User: The target is bacterial peptide deformylase.

Target sequence: MAMLPILQYPHSRLKTVAALHEISAQTHDIINSMFETMYQSNGIGLAATQCDIHQQIIVIDLQKPDSKPLHLINPKIIELSGEQDSEEGCLSFPGVYDMVKRAMHVKVKAIDKDNNPFELEATGLLAAAIQHEIDHLNGALFIERLSILKKQRAIEKYNKLRSRNI

Starting minibinder sequence: MRVLVDLIATREEVRKLREEIGERVSQMRGDSSGNYVLIVLVPDEEGFEELKRLVKKRFPNAIVRILQ

Structure prediction before any mutation:
Amino acid sequence: MAMLPILQYPHSRLKTVAALHEISAQTHDIINSMFETMYQSNGIGLAATQCDIHQQIIVIDLQKPDSKPLHLINPKIIELSGEQDSEEGCLSFPGVYDMVKRAMHVKVKAIDKDNNPFELEATGLLAAAIQHEIDHLNGALFIERLSILKKQRAIEKYNKLRSRNI
Amino acid sequence: MRVLVDLIATREEVRKLREEIGERVSQMRGDSSGNYVLIVLVPDEEGFEELKRLVKKRFPNAIVRILQ
Repeated sequence: MAMLPILQYPHSRLKTVAALHEISAQTHDIINSMFETMYQSNGIGLAATQCDIHQQIIVIDLQKPDSKPLHLINPKIIELSGEQDSEEGCLSFPGVYDMVKRAMHVKVKAIDKDNNPFELEATGLLAAAIQHEIDHLNGALFIERLSILKKQRAIEKYNKLRSRNI
Repeated sequence: MRVLVDLIATREEVRKLREEIGERVSQMRGDSSGNYVLIVLVPDEEGFEELKRLVKKRFPNAIVRILQ
């Protein structure tokens, strides 16, 4: 399986709104490549947008003992409730973490790689991860949910970390 | 080596842990109930055992395990 690229902030295509995915002969390979890319990049979630694939596909694996790998195609949040503060990072914005407000509970409709529709209810960490990855499909990074001041500080920290790595 | 650190802690407690682990933390997520998952990179089995001791000293109930 081939590794996919991961677009890095401020790449303009991170702001692309993803199109609905039509199930095809390539669907399984896209999802397998996304999981491989996520694991090899040491992440817990990945959206196709981050891989320069502008279709509505996300993968999540919290990798906790009771967690299972999840893939959601054409995910649509149908219910949001409650509120939590979620401390998040992103493979497209490495080295920076901050608190983002998310819903505590989500109900999402999606299809799987075999074209089977399903619903998923999630709370806590998984709920935040789902919201994070769906934001990517809408062209948004988690820093867009920070206050203006915190966003500026996050970008400054990120740029400083990048300059050290050249 | 990729290592899962799965623990329950306050944001401040996790911040202090991250200061000790440093740049080895590759990814982190936490929620308002204090559930945290970190992906930490260590070079070898000795690095894993060092990380495990460090985490378990502060968080005896944490899960620290090699991934893959």

Every structure here, and every gain, loss or lack of change, is a computational estimate rather than a measurement.

The binder's D31 rests against target G124 and L125 and hydrogen-bonds to the L125 backbone. What does D31L do?

Model: It makes a much poorer predicted binder, so the starting design stays. The mutant cannot be placed reliably on the target. Leucine's side chain cannot hydrogen-bond, which suggests that this spot needs a polar group.

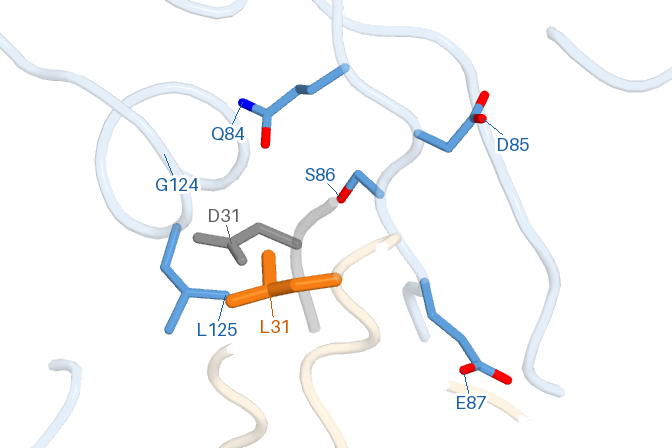
D31L laid onto the earlier pose near target G124 and L125, with the old side chain gray, the new one orange and target residues blue. The close-ups each come from a single predicted structure, whose polar contacts are dashed; a bond that most other predictions lack is treated as absent in the text.

User: Binder L67, in a loop, touches target Q63. How does L67H fare?

Model: Computed binding goes down sharply from the starting design. H67 still touches target Q63 and hydrogen-bonds to it, and binder R65 bonds to the Q63 backbone, but binder R2 loses its bond to Q63. That trade may be unfavorable, though it hardly explains so large a drop.

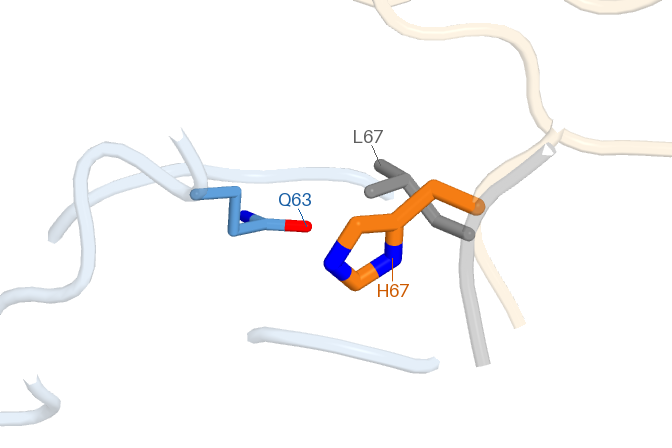
L67H beside target Q63.

User: R2, on the binder's first strand, lies against target Y39 and N42 and hydrogen-bonds to Q63 and the Y39 backbone. What about R2Y?

Model: That is a large predicted loss, with no dependable binding arrangement. Tyrosine probably cannot replace arginine's flexible reach and multiple hydrogen-bond donors.

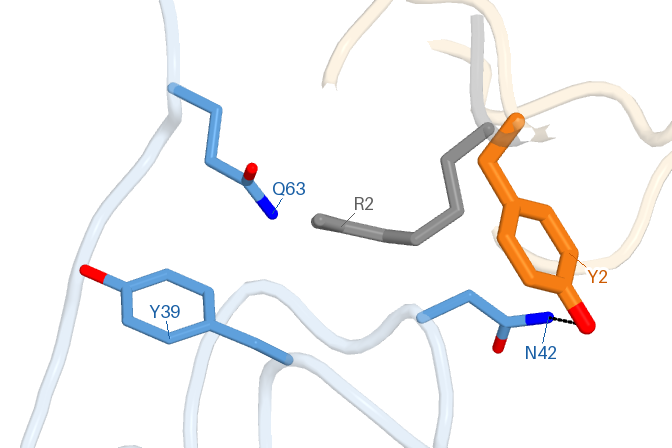
R2Y with target Y39, N42 and Q63.

User: N35, on the binder's third strand, contacts target L125. What happens with N35Y?

Model: The mutant underperforms the starting design in silico. Y35 keeps the contact with target L125, and binder R65 gains a hydrogen bond to the target's Q63 backbone. These contacts do not account for the decline.

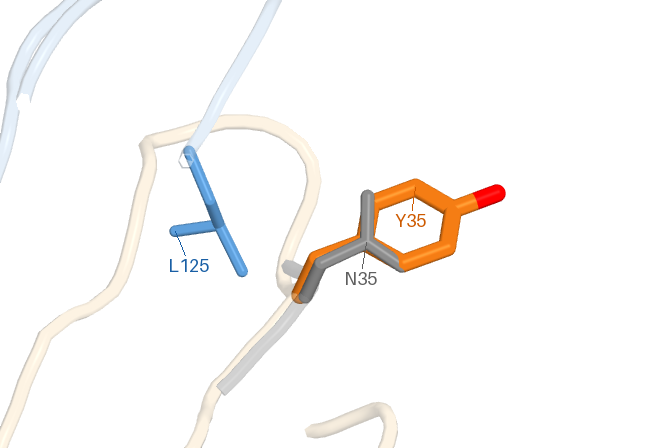
N35Y next to target L125.

User: D6, on the binder's first strand, sits against target K64 in a salt bridge. What does D6E do?

Model: The modelled interface deteriorates. The salt bridge survives and binder R11, S26 and R65 gain contacts, but binder R2 loses its hydrogen bond to target Y39, while binder R29 and I63 part from target H132 and P65, respectively. The longer side chain may nudge the binder out of position.

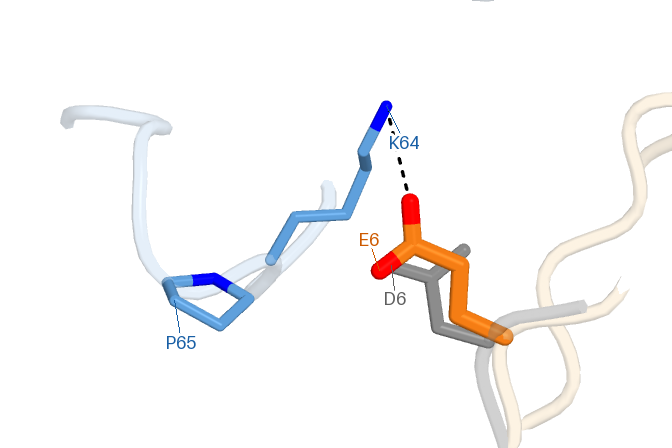
D6E near target K64 and P65.

User: And D6I, at that same partner of target K64?

Model: Computed binding falls steeply, so D6 stays. No trustworthy complex emerges, plausibly because isoleucine leaves the lysine's charge unpaired.

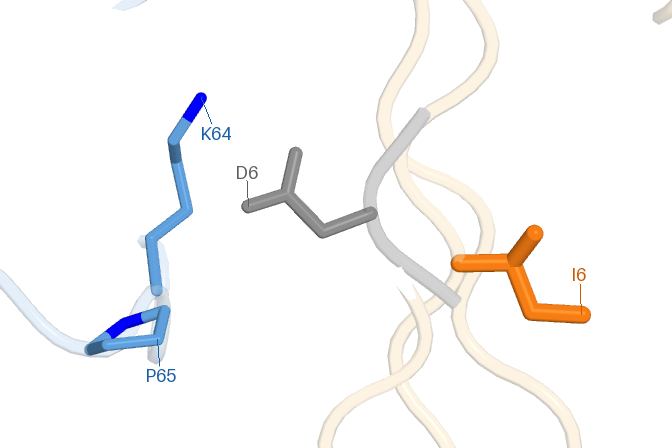
D6I laid onto the earlier pose, with target K64 and P65.

User: Q27, on the binder's second strand, touches target G43 and G89. How about Q27E?

Model: It is a far poorer predicted binder than the starting design, and its placement is uncertain. The shape hardly changes, so the likely cost is holding a charge at that particular depth between the glycines.

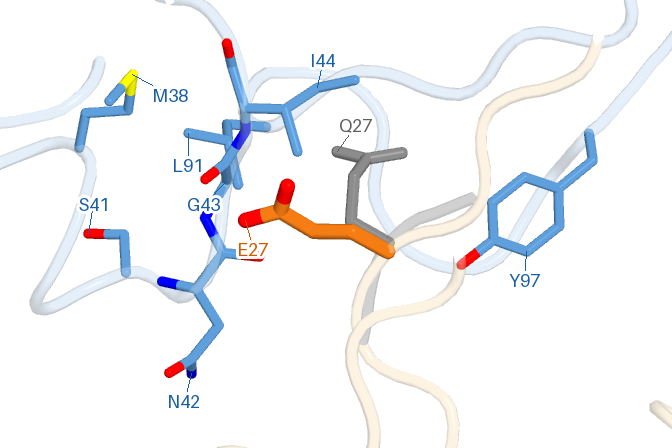
Q27E laid onto the earlier pose, near target N42, G43, I44 and L91.

User: On the same strand, binder R29 contacts target I44, E88 and H132 and forms a salt bridge with E133. What does R29W do?

Model: It brings a large predicted gain and becomes the best design so far. W29 gives up the salt bridge but keeps the other contacts, adds target L125, A128 and A129, and hydrogen-bonds to the G89 backbone. Filling this largely nonpolar pocket seems to outweigh both the lost charge pair and losses elsewhere, including binder R2's bond to target Y39.

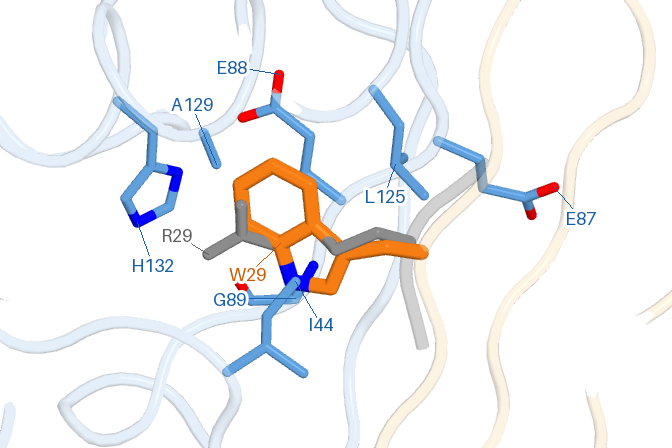
R29W among target I44, E88, G89, L125, A129 and H132.

User: With binder W29 in that pocket, Q27 now touches only target G89, and the binder's loop residue N61 has no stable contact. What about Q27D, W29M and N61K together?

Model: Computed binding is essentially unchanged, so the R29W design stays. Binder D27 touches target G43 and hydrogen-bonds to the I44 backbone. Binder M29 keeps most pocket contacts but loses target H132 and the G89 bond, while binder K61 finds no steady partner. Methionine may be an adequate filler, or gains and losses may cancel.

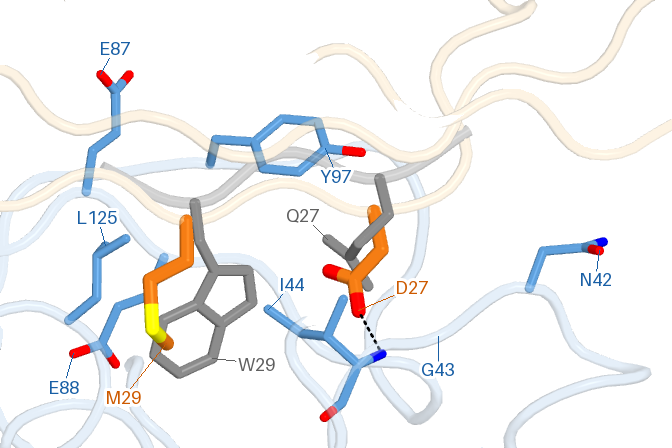
W29M and Q27D with target G43, I44, E88 and L125.

User: Binder Q27 touches target G89, binder S33 has no lasting contact, and binder Y36 lies against target E87 and hydrogen-bonds to it. What do Q27M, S33K and Y36W do?

Model: The modelled interface improves, and all three mutations are carried forward. M27 reaches target G89, C90 and L91, K33 meets target M104, and W36 stays on target E87 without the hydrogen bond. Binder R2 regains its bond to target Y39, and binder R18 trades a salt bridge with target E87 for contact with Y97. Added nonpolar packing is a plausible cause, but no single mutation can take the credit.

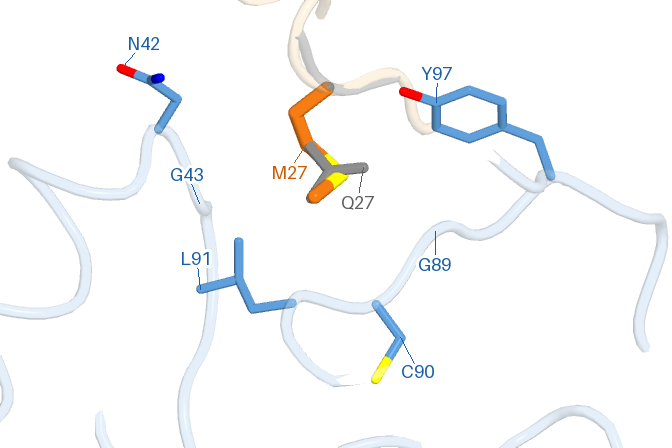
Q27M beside target G89, C90 and L91.

User: Binder S26 touches and hydrogen-bonds to target N42, and its backbone bonds to target Y97. How does S26K compare?

Model: It outperforms the best design so far in silico and takes its place. K26 loses the hydrogen bond to N42 but keeps the other contacts, and binder R65 now meets target P65. Lysine's long stem may lie well along N42, though the contacts give no clear explanation.

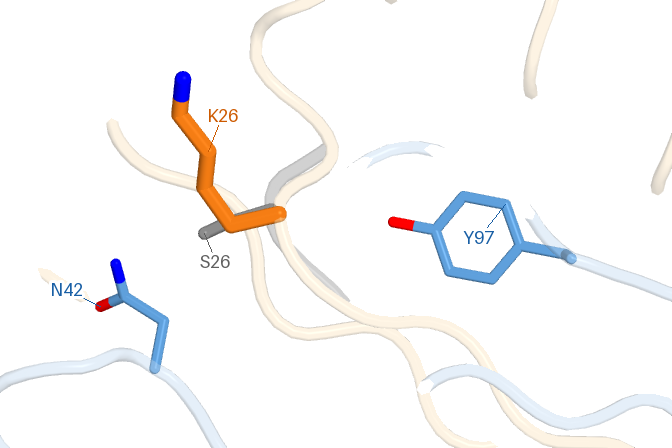
S26K with target N42 and Y97.

User: Binder G30 pairs backbone to backbone with target E87. What does G30A do?

Model: Predicted binding holds about level, and G30 is kept. The backbone bond persists. Binder W29 and V37 gain contact with target L125 as binder N35 loses it, and binder K33 leaves target M104. A methyl group apparently fits, with no net benefit.

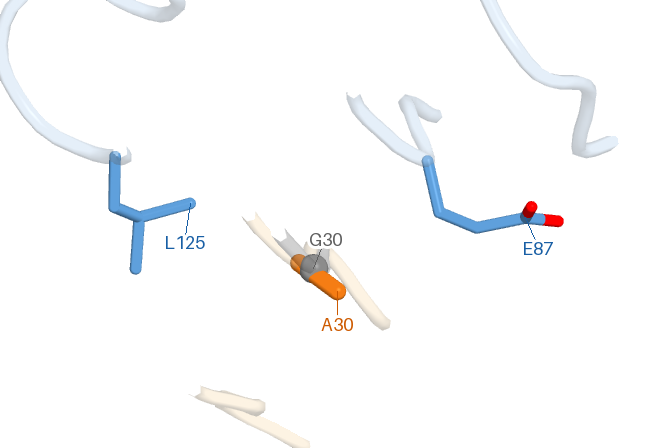
G30A near target E87 and L125.

User: Binder R2 bonds to target Y39 and Q63, binder K26 contacts target N42 and Y97, and binder W29 fills the pocket and bonds to target G89. What about R2H, K26Y and W29F?

Model: Together they cause a heavy predicted loss, leaving no reliable docked structure. Histidine may be too short to bridge as arginine does, and phenylalanine lacks tryptophan's hydrogen-bond donor, but the blame cannot be divided among the three mutations.

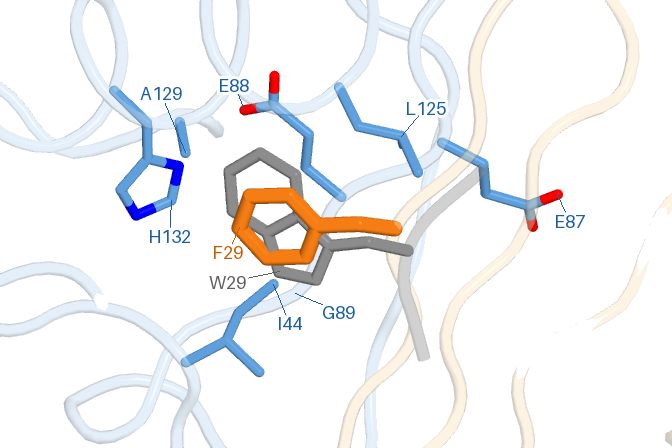
W29F among target I44, E88, G89, A129 and H132.

User: Back at binder G30, the backbone partner of target E87, what does G30Q do?

Model: The modelled interface deteriorates badly. Q30 only grazes target D85, S86 and E87, and the backbone bond is gone. Binder M27 loses target C90, and binder M28 loses E87. Binder R18 escapes the like charge of target K157, evidently without compensating. Since alanine is tolerated, glutamine's bulk probably pries the strands apart.

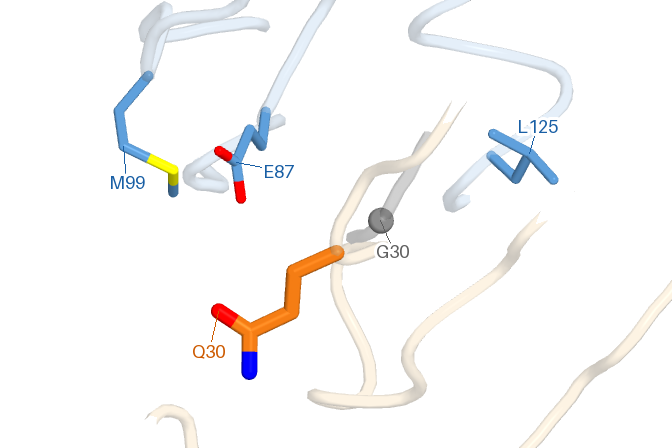
G30Q with target E87, M99 and L125.

User: R11, in the binder's first helix, forms a salt bridge with target E87 and touches M99. Binder S32 and I39 touch target Q84 and N42, respectively. How do R11Q, S32N and I39A fare?

Model: This mutant falls far below the best design so far in silico, and its position on the target is unresolved. Removing a charge pair and shrinking a packing side chain could both hurt, but none of the mutations is tested alone.

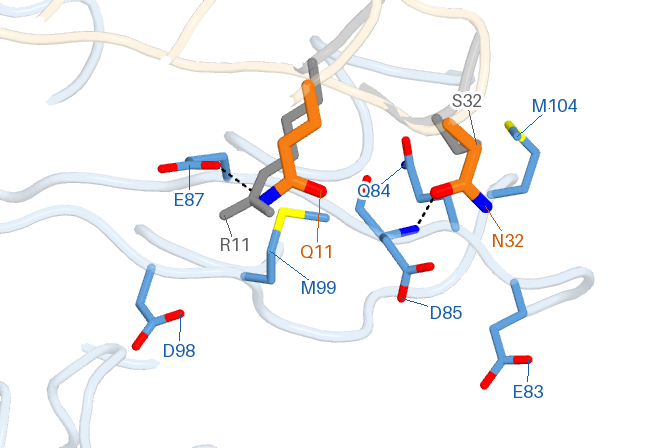
S32N and R11Q near target Q84, E87 and M99.

User: Binder K26 rests on target N42, with a backbone bond to target Y97. What happens with K26P?

Model: Computed binding goes down a long way. P26 keeps both contacts, and the backbones of binder V25 and M27 also bond to Y97, but M27 loses target C90. Proline may distort the strand, as the contacts alone do not explain a loss this large.

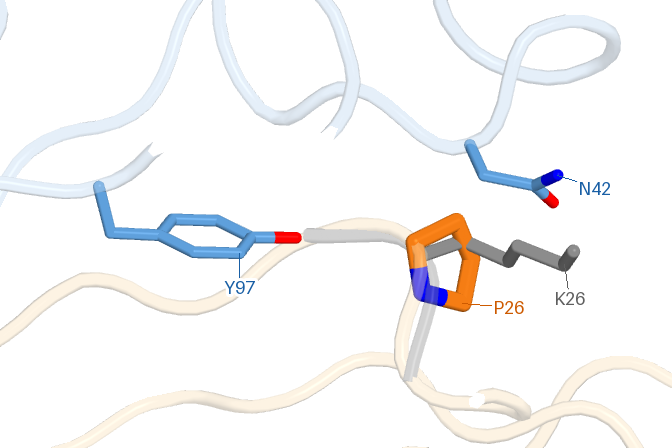
K26P beside target N42 and Y97.

User: Binder M27 lies against target G89, C90 and L91. What does M27V do?

Model: It is a poorer predicted binder, so M27 stays. V27 touches target G43 and I44 instead. Binder R2 loses its bond to target Y39, and binder N35 and I39 lose target L125 and N42, respectively. Short, branched valine probably cannot reach the patch that methionine covers.

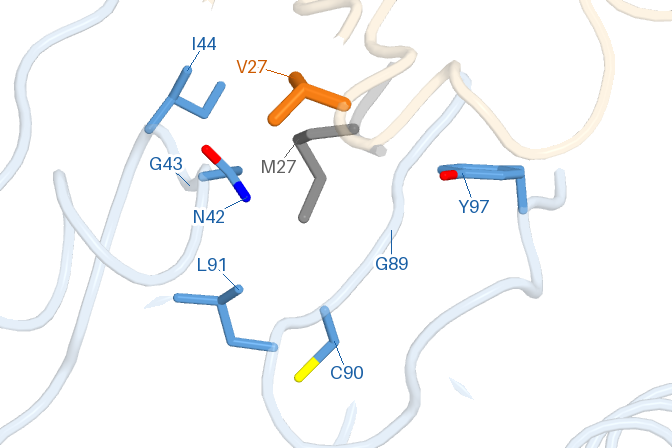
M27V with target G43, I44, G89, C90 and L91.

User: Which design is best overall, and what does this target want from a binder?

Model: The best design carries S26K, Q27M, R29W, S33K and Y36W. It is a far better predicted binder than the start, with a confidently modelled interface.

Final sequence: MRVLVDLIATREEVRKLREEIGERVKMMWGDSKGNWVLIVLVPDEEGFEELKRLVKKRFPNAIVRILQ

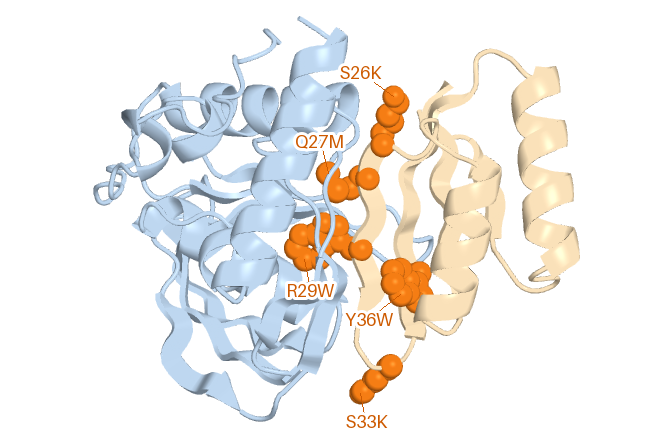
The final complex, with the target pale blue, the binder pale orange and side chains that differ from the start as orange spheres.

The predictions favor an interface built around the binder's second strand. Position 29 does best with a large nonpolar side chain in the pocket formed by target I44, E88, A128, A129 and H132, and tryptophan also supplies a hydrogen bond to G89. At binder position 27, long, flexible methionine is preferred to valine and reaches target C90 and L91. Lysine is favored at binder position 26, while position 30 should stay as small as glycine or alanine so its backbone can pair with target E87.

Around that strand, the predictions favor keeping the binder's polar anchors: R2 for target Y39 and Q63, D6 for target K64, and D31 for the target's L125 backbone. Binder N35 and L67 also do better than the replacements tried. The evidence for binder K33 and W36, and for retaining R11, S32 and I39, comes only from combined mutations.

In the binder, the predictions argue against proline at 26, glutamate at 27, bulk at 30, nonpolar or aromatic replacements for the polar anchors, and even a slightly longer acid at 6.